# Editing a minibinder against heptaprenyl diphosphate synthase component 1

The target is heptaprenyl diphosphate synthase component 1 from Paenibacillus larvae.

Target sequence: MKKKEKKASRSRQLKVLAGDYFSSHFYNLLSEAGQIELIKRISQSICEVNRLKVLFYQKVKQFKLTAEDYISETVRIKTVLFQSFATLMEEMHHRVWPDILEGFTRCEVLFKEIFRADHVDEFAGSWAYWHIIQNGSKDERKQLQTEEKDPVKIRSLIHKYGVPSQLYEQFVVQWKQLYAKMKTLDSEKLASELFHISEPFHRFLSKPKILEEM

Starting binder: MRDDDDDIDEEFMRLYYRRVLPFLGGDDDDSDSTQFIREVVYLVVLYFYFYDAAFDDDIKDFIRFIDDDD

Computed backbone of the complex, before any changes:
Amino acid sequence: MKKKEKKASRSRQLKVLAGDYFSSHFYNLLSEAGQIELIKRISQSICEVNRLKVLFYQKVKQFKLTAEDYISETVRIKTVLFQSFATLMEEMHHRVWPDILEGFTRCEVLFKEIFRADHVDEFAGSWAYWHIIQNGSKDERKQLQTEEKDPVKIRSLIHKYGVPSQLYEQFVVQWKQLYAKMKTLDSEKLASELFHISEPFHRFLSKPKILEEM
Amino acid sequence: MRDDDDDIDEEFMRLYYRRVLPFLGGDDDDSDSTQFIREVVYLVVLYFYFYDAAFDDDIKDFIRFIDDDD
């Protein structure tokens, strides 16, 4: 118990220290290059990310986060900073950047949530967790909020509430929309890189479903 | 040491770095200005990765340790 909490706290501290190092480094480079406007835009985006994280965490603490909000707010938290890079691109790409970045990010989030639904040790705070909190019985919600985390019970609830199929359906819809957008790109170089990055998504959808249909 | 740590690092570099880099710089990949912007963006990606991972840890810890709070 104490050793487990102490290890978790140190891991968090090291991640924050690493993040502080990298932000200090890029601000130093930007400052030395006199890139004051880019410093301003990155700083404003980081402030917005932090504001969104505070609001998200408040919903988590109050158990008010819906499964739908979990996905949409997670995607926004992960994209705000990188949306600010649109002005660093040639103008021909400015129109496609917001949709491509959002689509890829949503696919990645859903892909990770599918993995978490299959791994009970990743259940805490997952889409599956919020879905069951939102749709479960009073006793089931109380059990997840305040009681022992029994792996067998958690696996049973995940299947009872249709988590794997619902996540798979959302992922298929999002992937088809993203794939269609990538096919309309004018730049062969950009399209080639995006198709390369998306190969795990394509491979996942191409796998046989033999084990799951048993 | 877990092999999963190596897989996570590759996935991070693949998703965040590669998603941003193709959109940056003009047709001249060798220009000093293009290389500077890509270096800055790479550092921003690493910043975000570590802070996002810490945020995820905070969420998971809150939910996992509800019973331990008085």

Every structure and outcome here was computed, and none was measured in a lab.

## Mutant 1: R19L/Y47H

With R19L/Y47H, the binder's predicted engagement with the target was enhanced over the starting design. On the binder's first helix, R19 had only grazed a largely greasy stretch of the target, whereas leucine settled against W97, L101 and F104 there. On the second helix, histidine gave up tyrosine's contacts with target I46 and L81, kept S23 and F26, reached F22 and hydrogen-bonded to the backbone of G19.

Removing a charge from a hydrophobic patch and adding a hydrogen bond could both have helped, but neither edit was tested alone. This mutant became the baseline.

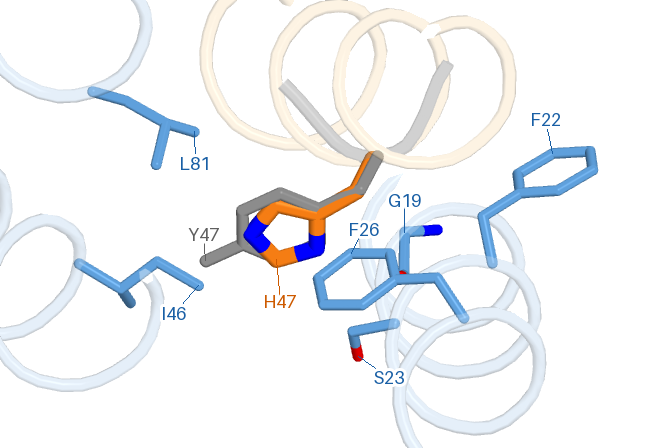
Y47H among target G19, F22, S23, F26, I46 and L81, with the old side chain gray, the new one orange and target residues blue. Only one of the repeated predictions is pictured each time, with dashes for its possible hydrogen bonds; the discussion ignores those that don't recur across predictions.

## Mutant 2: L43S/K60D

L43S/K60D left predicted binding flat against the baseline. On the binder's second helix, L43 had lain against target F22, H25 and F26. The small, polar serine kept only F26, while binder E39 gained a hydrogen bond to target H25. Aspartate at 60 lost lysine's salt bridge to target E122 but also escaped the like charge of R116. Losses and gains may have cancelled, and neither edit was kept.

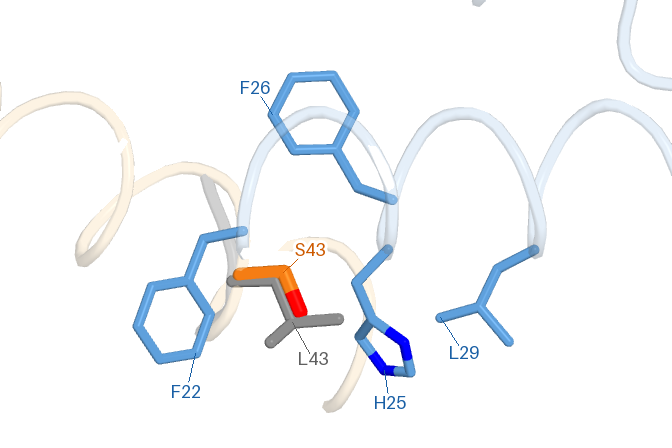
L43S beside target F22, H25, F26 and L29.

## Mutant 3: Y16K/P22A

For Y16K/P22A against the baseline, the predicted advantage went to the mutant. On the first helix, lysine preserved tyrosine's contacts with target F82 and L101 and its hydrogen bond to T105, then added a salt bridge to E108. That chemistry plausibly suited the site, since lysine's carbon chain can cover greasy residues while its tip meets an acid.

Alanine at 22 loosened proline's contact with target E193, though it generally fits a helix better. Binder D5 also gained a salt bridge to target K112. The credit could not be divided, and both edits joined the baseline.

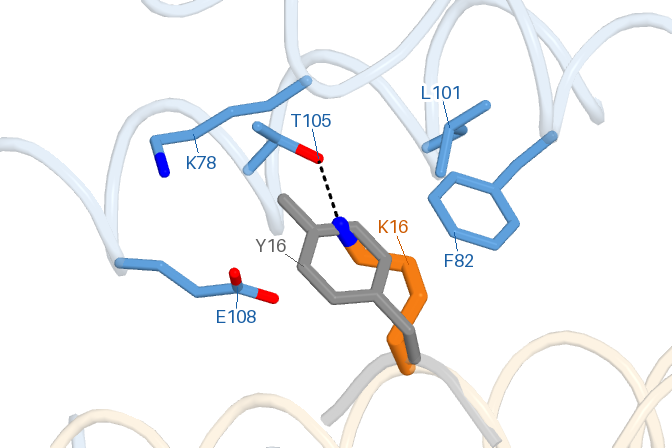
Y16K with target K78, F82, L101, T105 and E108.

## Mutant 4: R2K/E11R

When R2K/E11R was set against the baseline, its modelled binding was essentially indistinguishable. Binder position 2, in the opening loop, had no lasting target contact with either side chain. The charge reversal at 11 preserved contact with target P200 but broke the salt bridge to R203, which suggested that this pairing contributed little. The baseline stayed.

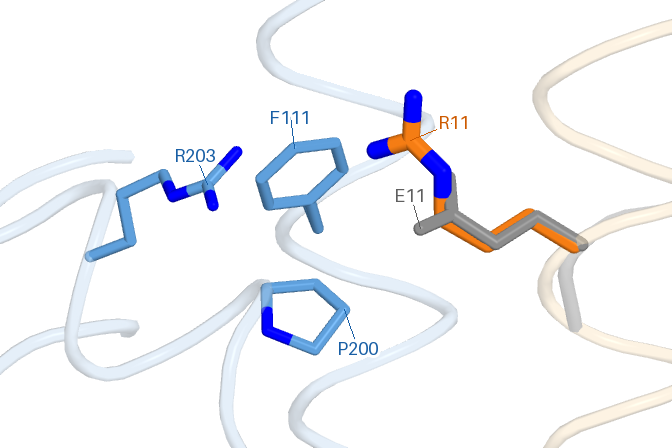
E11R near target F111, P200 and R203.

## Mutant 5: L43S/D58L

L43S/D58L left predicted affinity about as it was. Serine again held only target F26. Further along the second helix, leucine at 58 surrendered aspartate's salt bridge to target R12, but still touched that residue and reached Y57. Nonpolar contact may have offset the lost charge pair. Neither edit carried forward.

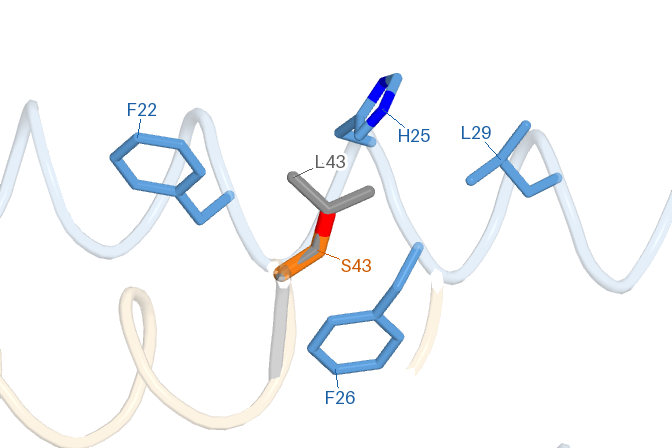
L43S alongside target F22, H25, F26 and L29.

## Mutant 6: M1S/F62Y

My read on M1S/F62Y from the prediction: probably no real difference in affinity. Serine at the binder's N-terminus only brushed the target, where methionine had found no stable partner. Tyrosine at 62 kept the ring against target V60 and K61 and added Y57, but its hydroxyl made no new hydrogen bond. The baseline stood.

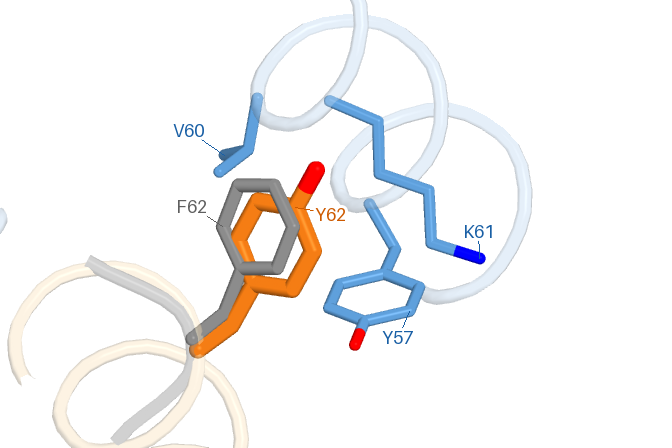
F62Y next to target Y57, V60 and K61.

## Mutant 7: D9S/L15M

If the binder took on D9S/L15M, its predicted engagement was preserved. Neutral serine at 9 lost the salt bridge to target K112, a residue that binder D5 also paired with in the baseline. Methionine at 15 stayed on target F104 and F201 and exchanged I197 for P200, so one greasy side chain apparently served as well as another. Both edits were dropped.

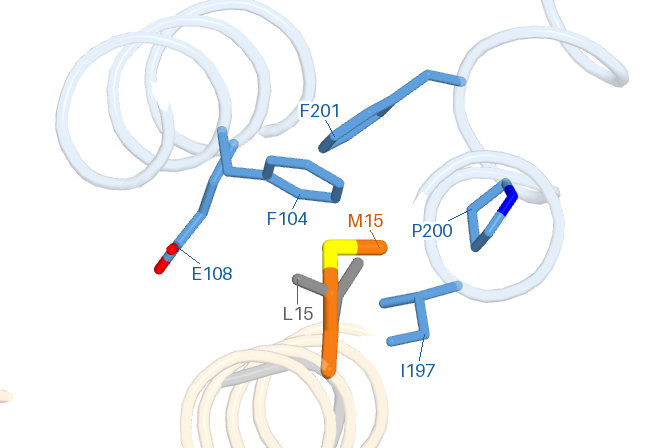
L15M among target F104, E108, I197, P200 and F201.

## Mutant 8: L46A/I59V

With L46A/I59V, computed binding was level with the baseline. Both edits shortened second-helix side chains. Alanine still reached target F22, while valine kept Y57 and V60 but lost F56. Binder Y49 picked up target F82 and a hydrogen bond to E108, possibly compensating. The baseline was unchanged.

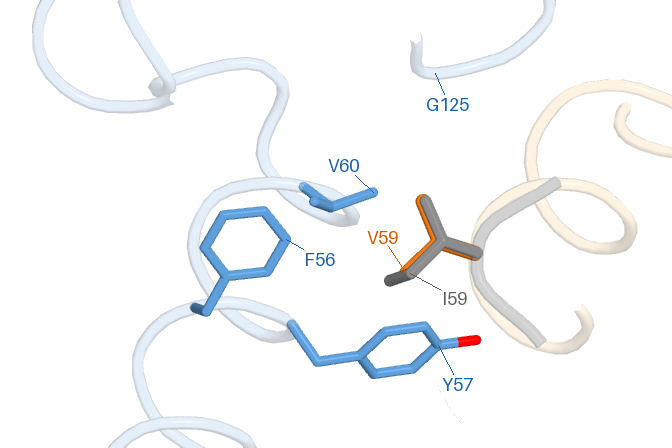
I59V with target F56, Y57, V60 and G125.

## Mutant 9: L43S/F50Y

L43S/F50Y against the baseline was a predicted tie. Tyrosine at 50 covered the same target K15, A18 and F22 as phenylalanine, and serine at 43 again lost F22 and H25. Having tied alongside three different partner edits, L43S suggested that leucine's bulk was dispensable there. This mutant was not kept.

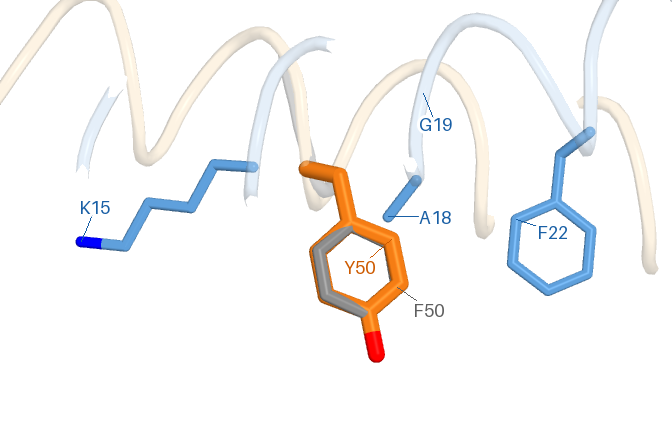
F50Y beside target K15, A18, G19 and F22.

## Mutant 10: F12M/D58K

The F12M/D58K mutant matched the baseline in modelled binding. Methionine reproduced phenylalanine's contacts with target E108, F111 and F201, so a ring seemed unnecessary at binder position 12. Lysine at 58, like leucine earlier, touched target R12 and Y57 without a salt bridge. Even a positive charge was tolerated beside that arginine, and the baseline remained.

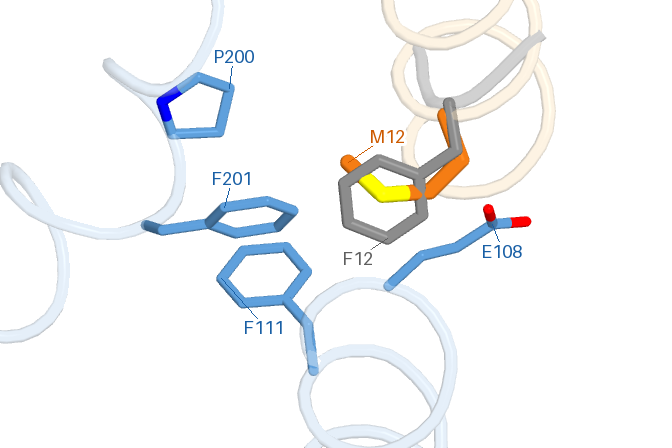
F12M among target E108, F111, P200 and F201.

## Mutant 11: E39N/F50Q

E39N/F50Q made no clear difference to predicted affinity. The shorter asparagine lost touch with target L29. Glutamine at 50 kept target A18 and F22 and traded K15 for G19. With tyrosine also tolerated, that position apparently had room for polar groups. Neither edit was adopted.

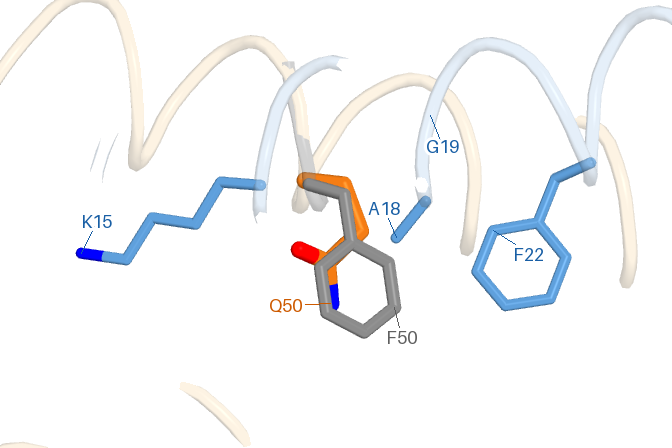
F50Q near target K15, A18, G19 and F22.

## Mutant 12: L43I/R64I

For L43I/R64I, the prediction pointed to no real change in affinity. Isoleucine at 43 retained leucine's contacts with target F22, H25 and F26, as might be expected of an isomer. Isoleucine at 64 rested on target A124, which arginine had only skimmed, but that small surface probably offered little. The baseline held.

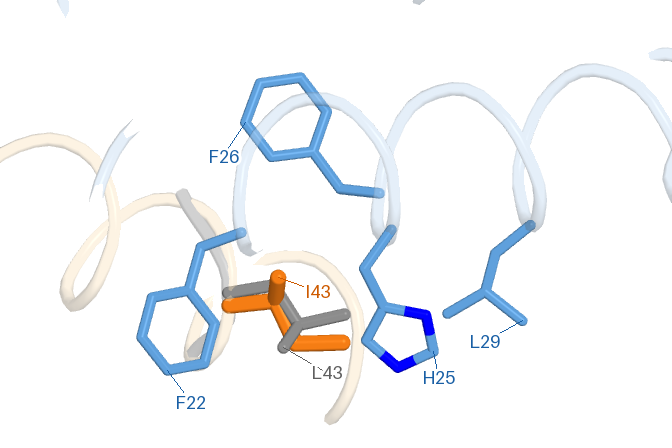
L43I with target F22, H25, F26 and L29.

## Mutant 13: V45M/F65G

With V45M/F65G, the binder's expected engagement stayed about the same. The longer methionine kept target F82 and extended to F85. Glycine, near the end of the second helix, removed phenylalanine's contact with target E5 and is generally a poor helix former. A gain and a loss may have balanced, or both were minor. Neither was carried forward.

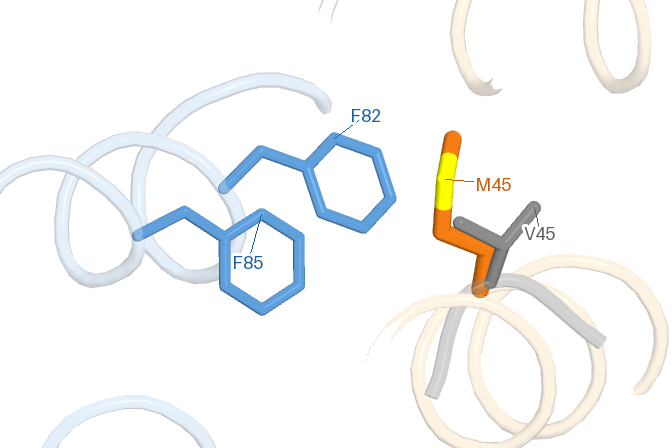
V45M against target F82 and F85.

## Mutant 14: D3E/D56E

D3E/D56E kept predicted binding even with the baseline. Position 3, in the binder's opening loop, stayed clear of the target. At 56, glutamate's extra reach turned a marginal contact with target K112 into a salt bridge. That lysine already had acidic partners in the baseline, so another may have added little. The edits were dropped.

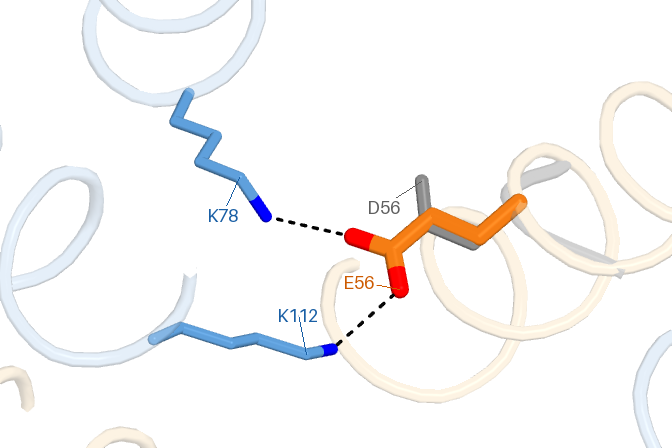
D56E near target K78 and K112.

## Mutant 15: D3S/L15V

Between D3S/L15V and the baseline, modelled binding was a draw. Serine at 3 found no lasting contact either. The shorter valine at 15 kept target F104 but lost I197 and F201, and the contacts did not explain why this cost nothing evident. Leucine, methionine and valine were all hydrophobic and all reached F104. The baseline stayed.

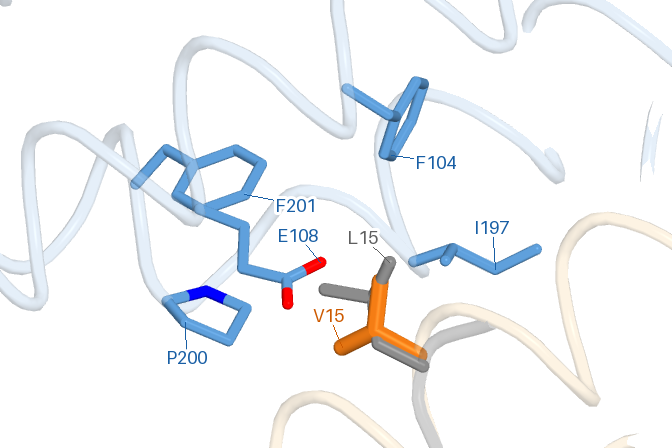
L15V among target F104, E108, I197, P200 and F201.

## Mutant 16: E39I/F65R

Compared with the baseline, E39I/F65R was indistinguishable in predicted binding. Isoleucine at 39 only grazed target L29, despite their matching greasy chemistry. Arginine at 65 lost the contact with target E5 and formed no salt bridge in its place. Both positions looked peripheral, and neither edit was kept.

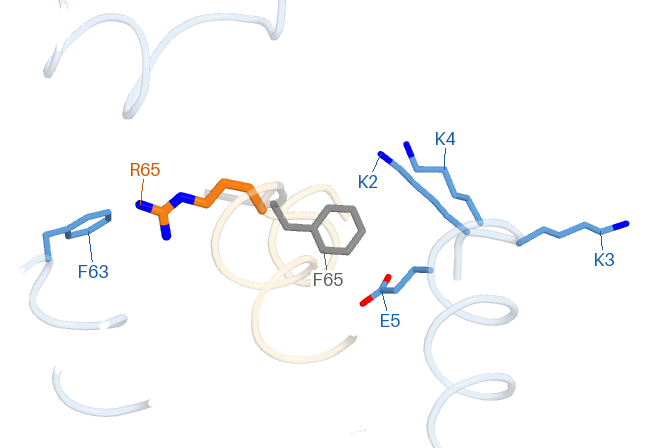
F65R beside target K2, K3, K4, E5 and F63.

## The best design

The best design was mutant 3, carrying Y16K/R19L/P22A/Y47H. It was predicted to bind far better than the start, with a confidently modelled interface.

Final binder: MRDDDDDIDEEFMRLKYRLVLAFLGGDDDDSDSTQFIREVVYLVVLHFYFYDAAFDDDIKDFIRFIDDDD

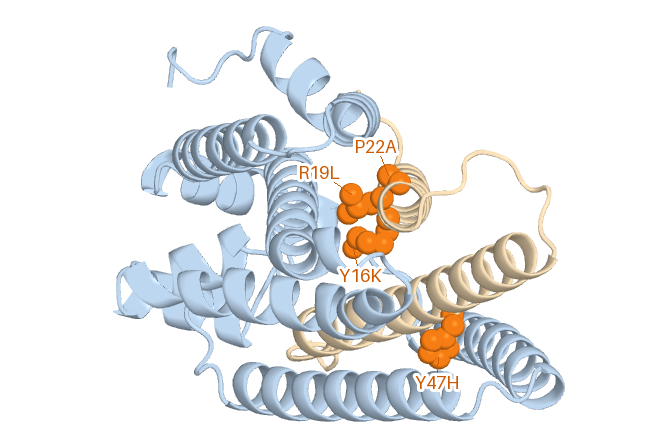
The whole final complex, with the target pale blue, the binder pale orange and side chains that differ from the start as orange spheres.

## What this target wants from a binder

On the first helix, the predictions favored a design with leucine at 19 against target W97, L101 and F104, lysine at 16 reaching T105 and E108, and alanine at 22. On the second, they favored histidine at 47, hydrogen-bonded to the target's G19 backbone. These edits arrived in pairs, so their individual worth remained unknown.

Hydrophobic side chains carried much of the remaining modelled interface. Binder positions 12 and 15 accepted more than one kind against target F111, F201 and F104. Binder V20, F23, V44 and F48 covered the surface running through target F26, L81, F82, F85 and W97, while binder Y51 and D52 made polar links to target D20 and K78. Those six were never edited, so their importance is inferred from contacts alone.

No mutant fell clearly below its baseline, so the evidence on what to avoid was thin. The predictions leaned away from the starting pairs R19/Y47 and Y16/P22, with a charge on the target's W97 patch one plausible liability. They offered little reason to tune the binder's opening loop, add another acid near target K112, or keep varying binder positions 39, 43, 50, 58 and 65.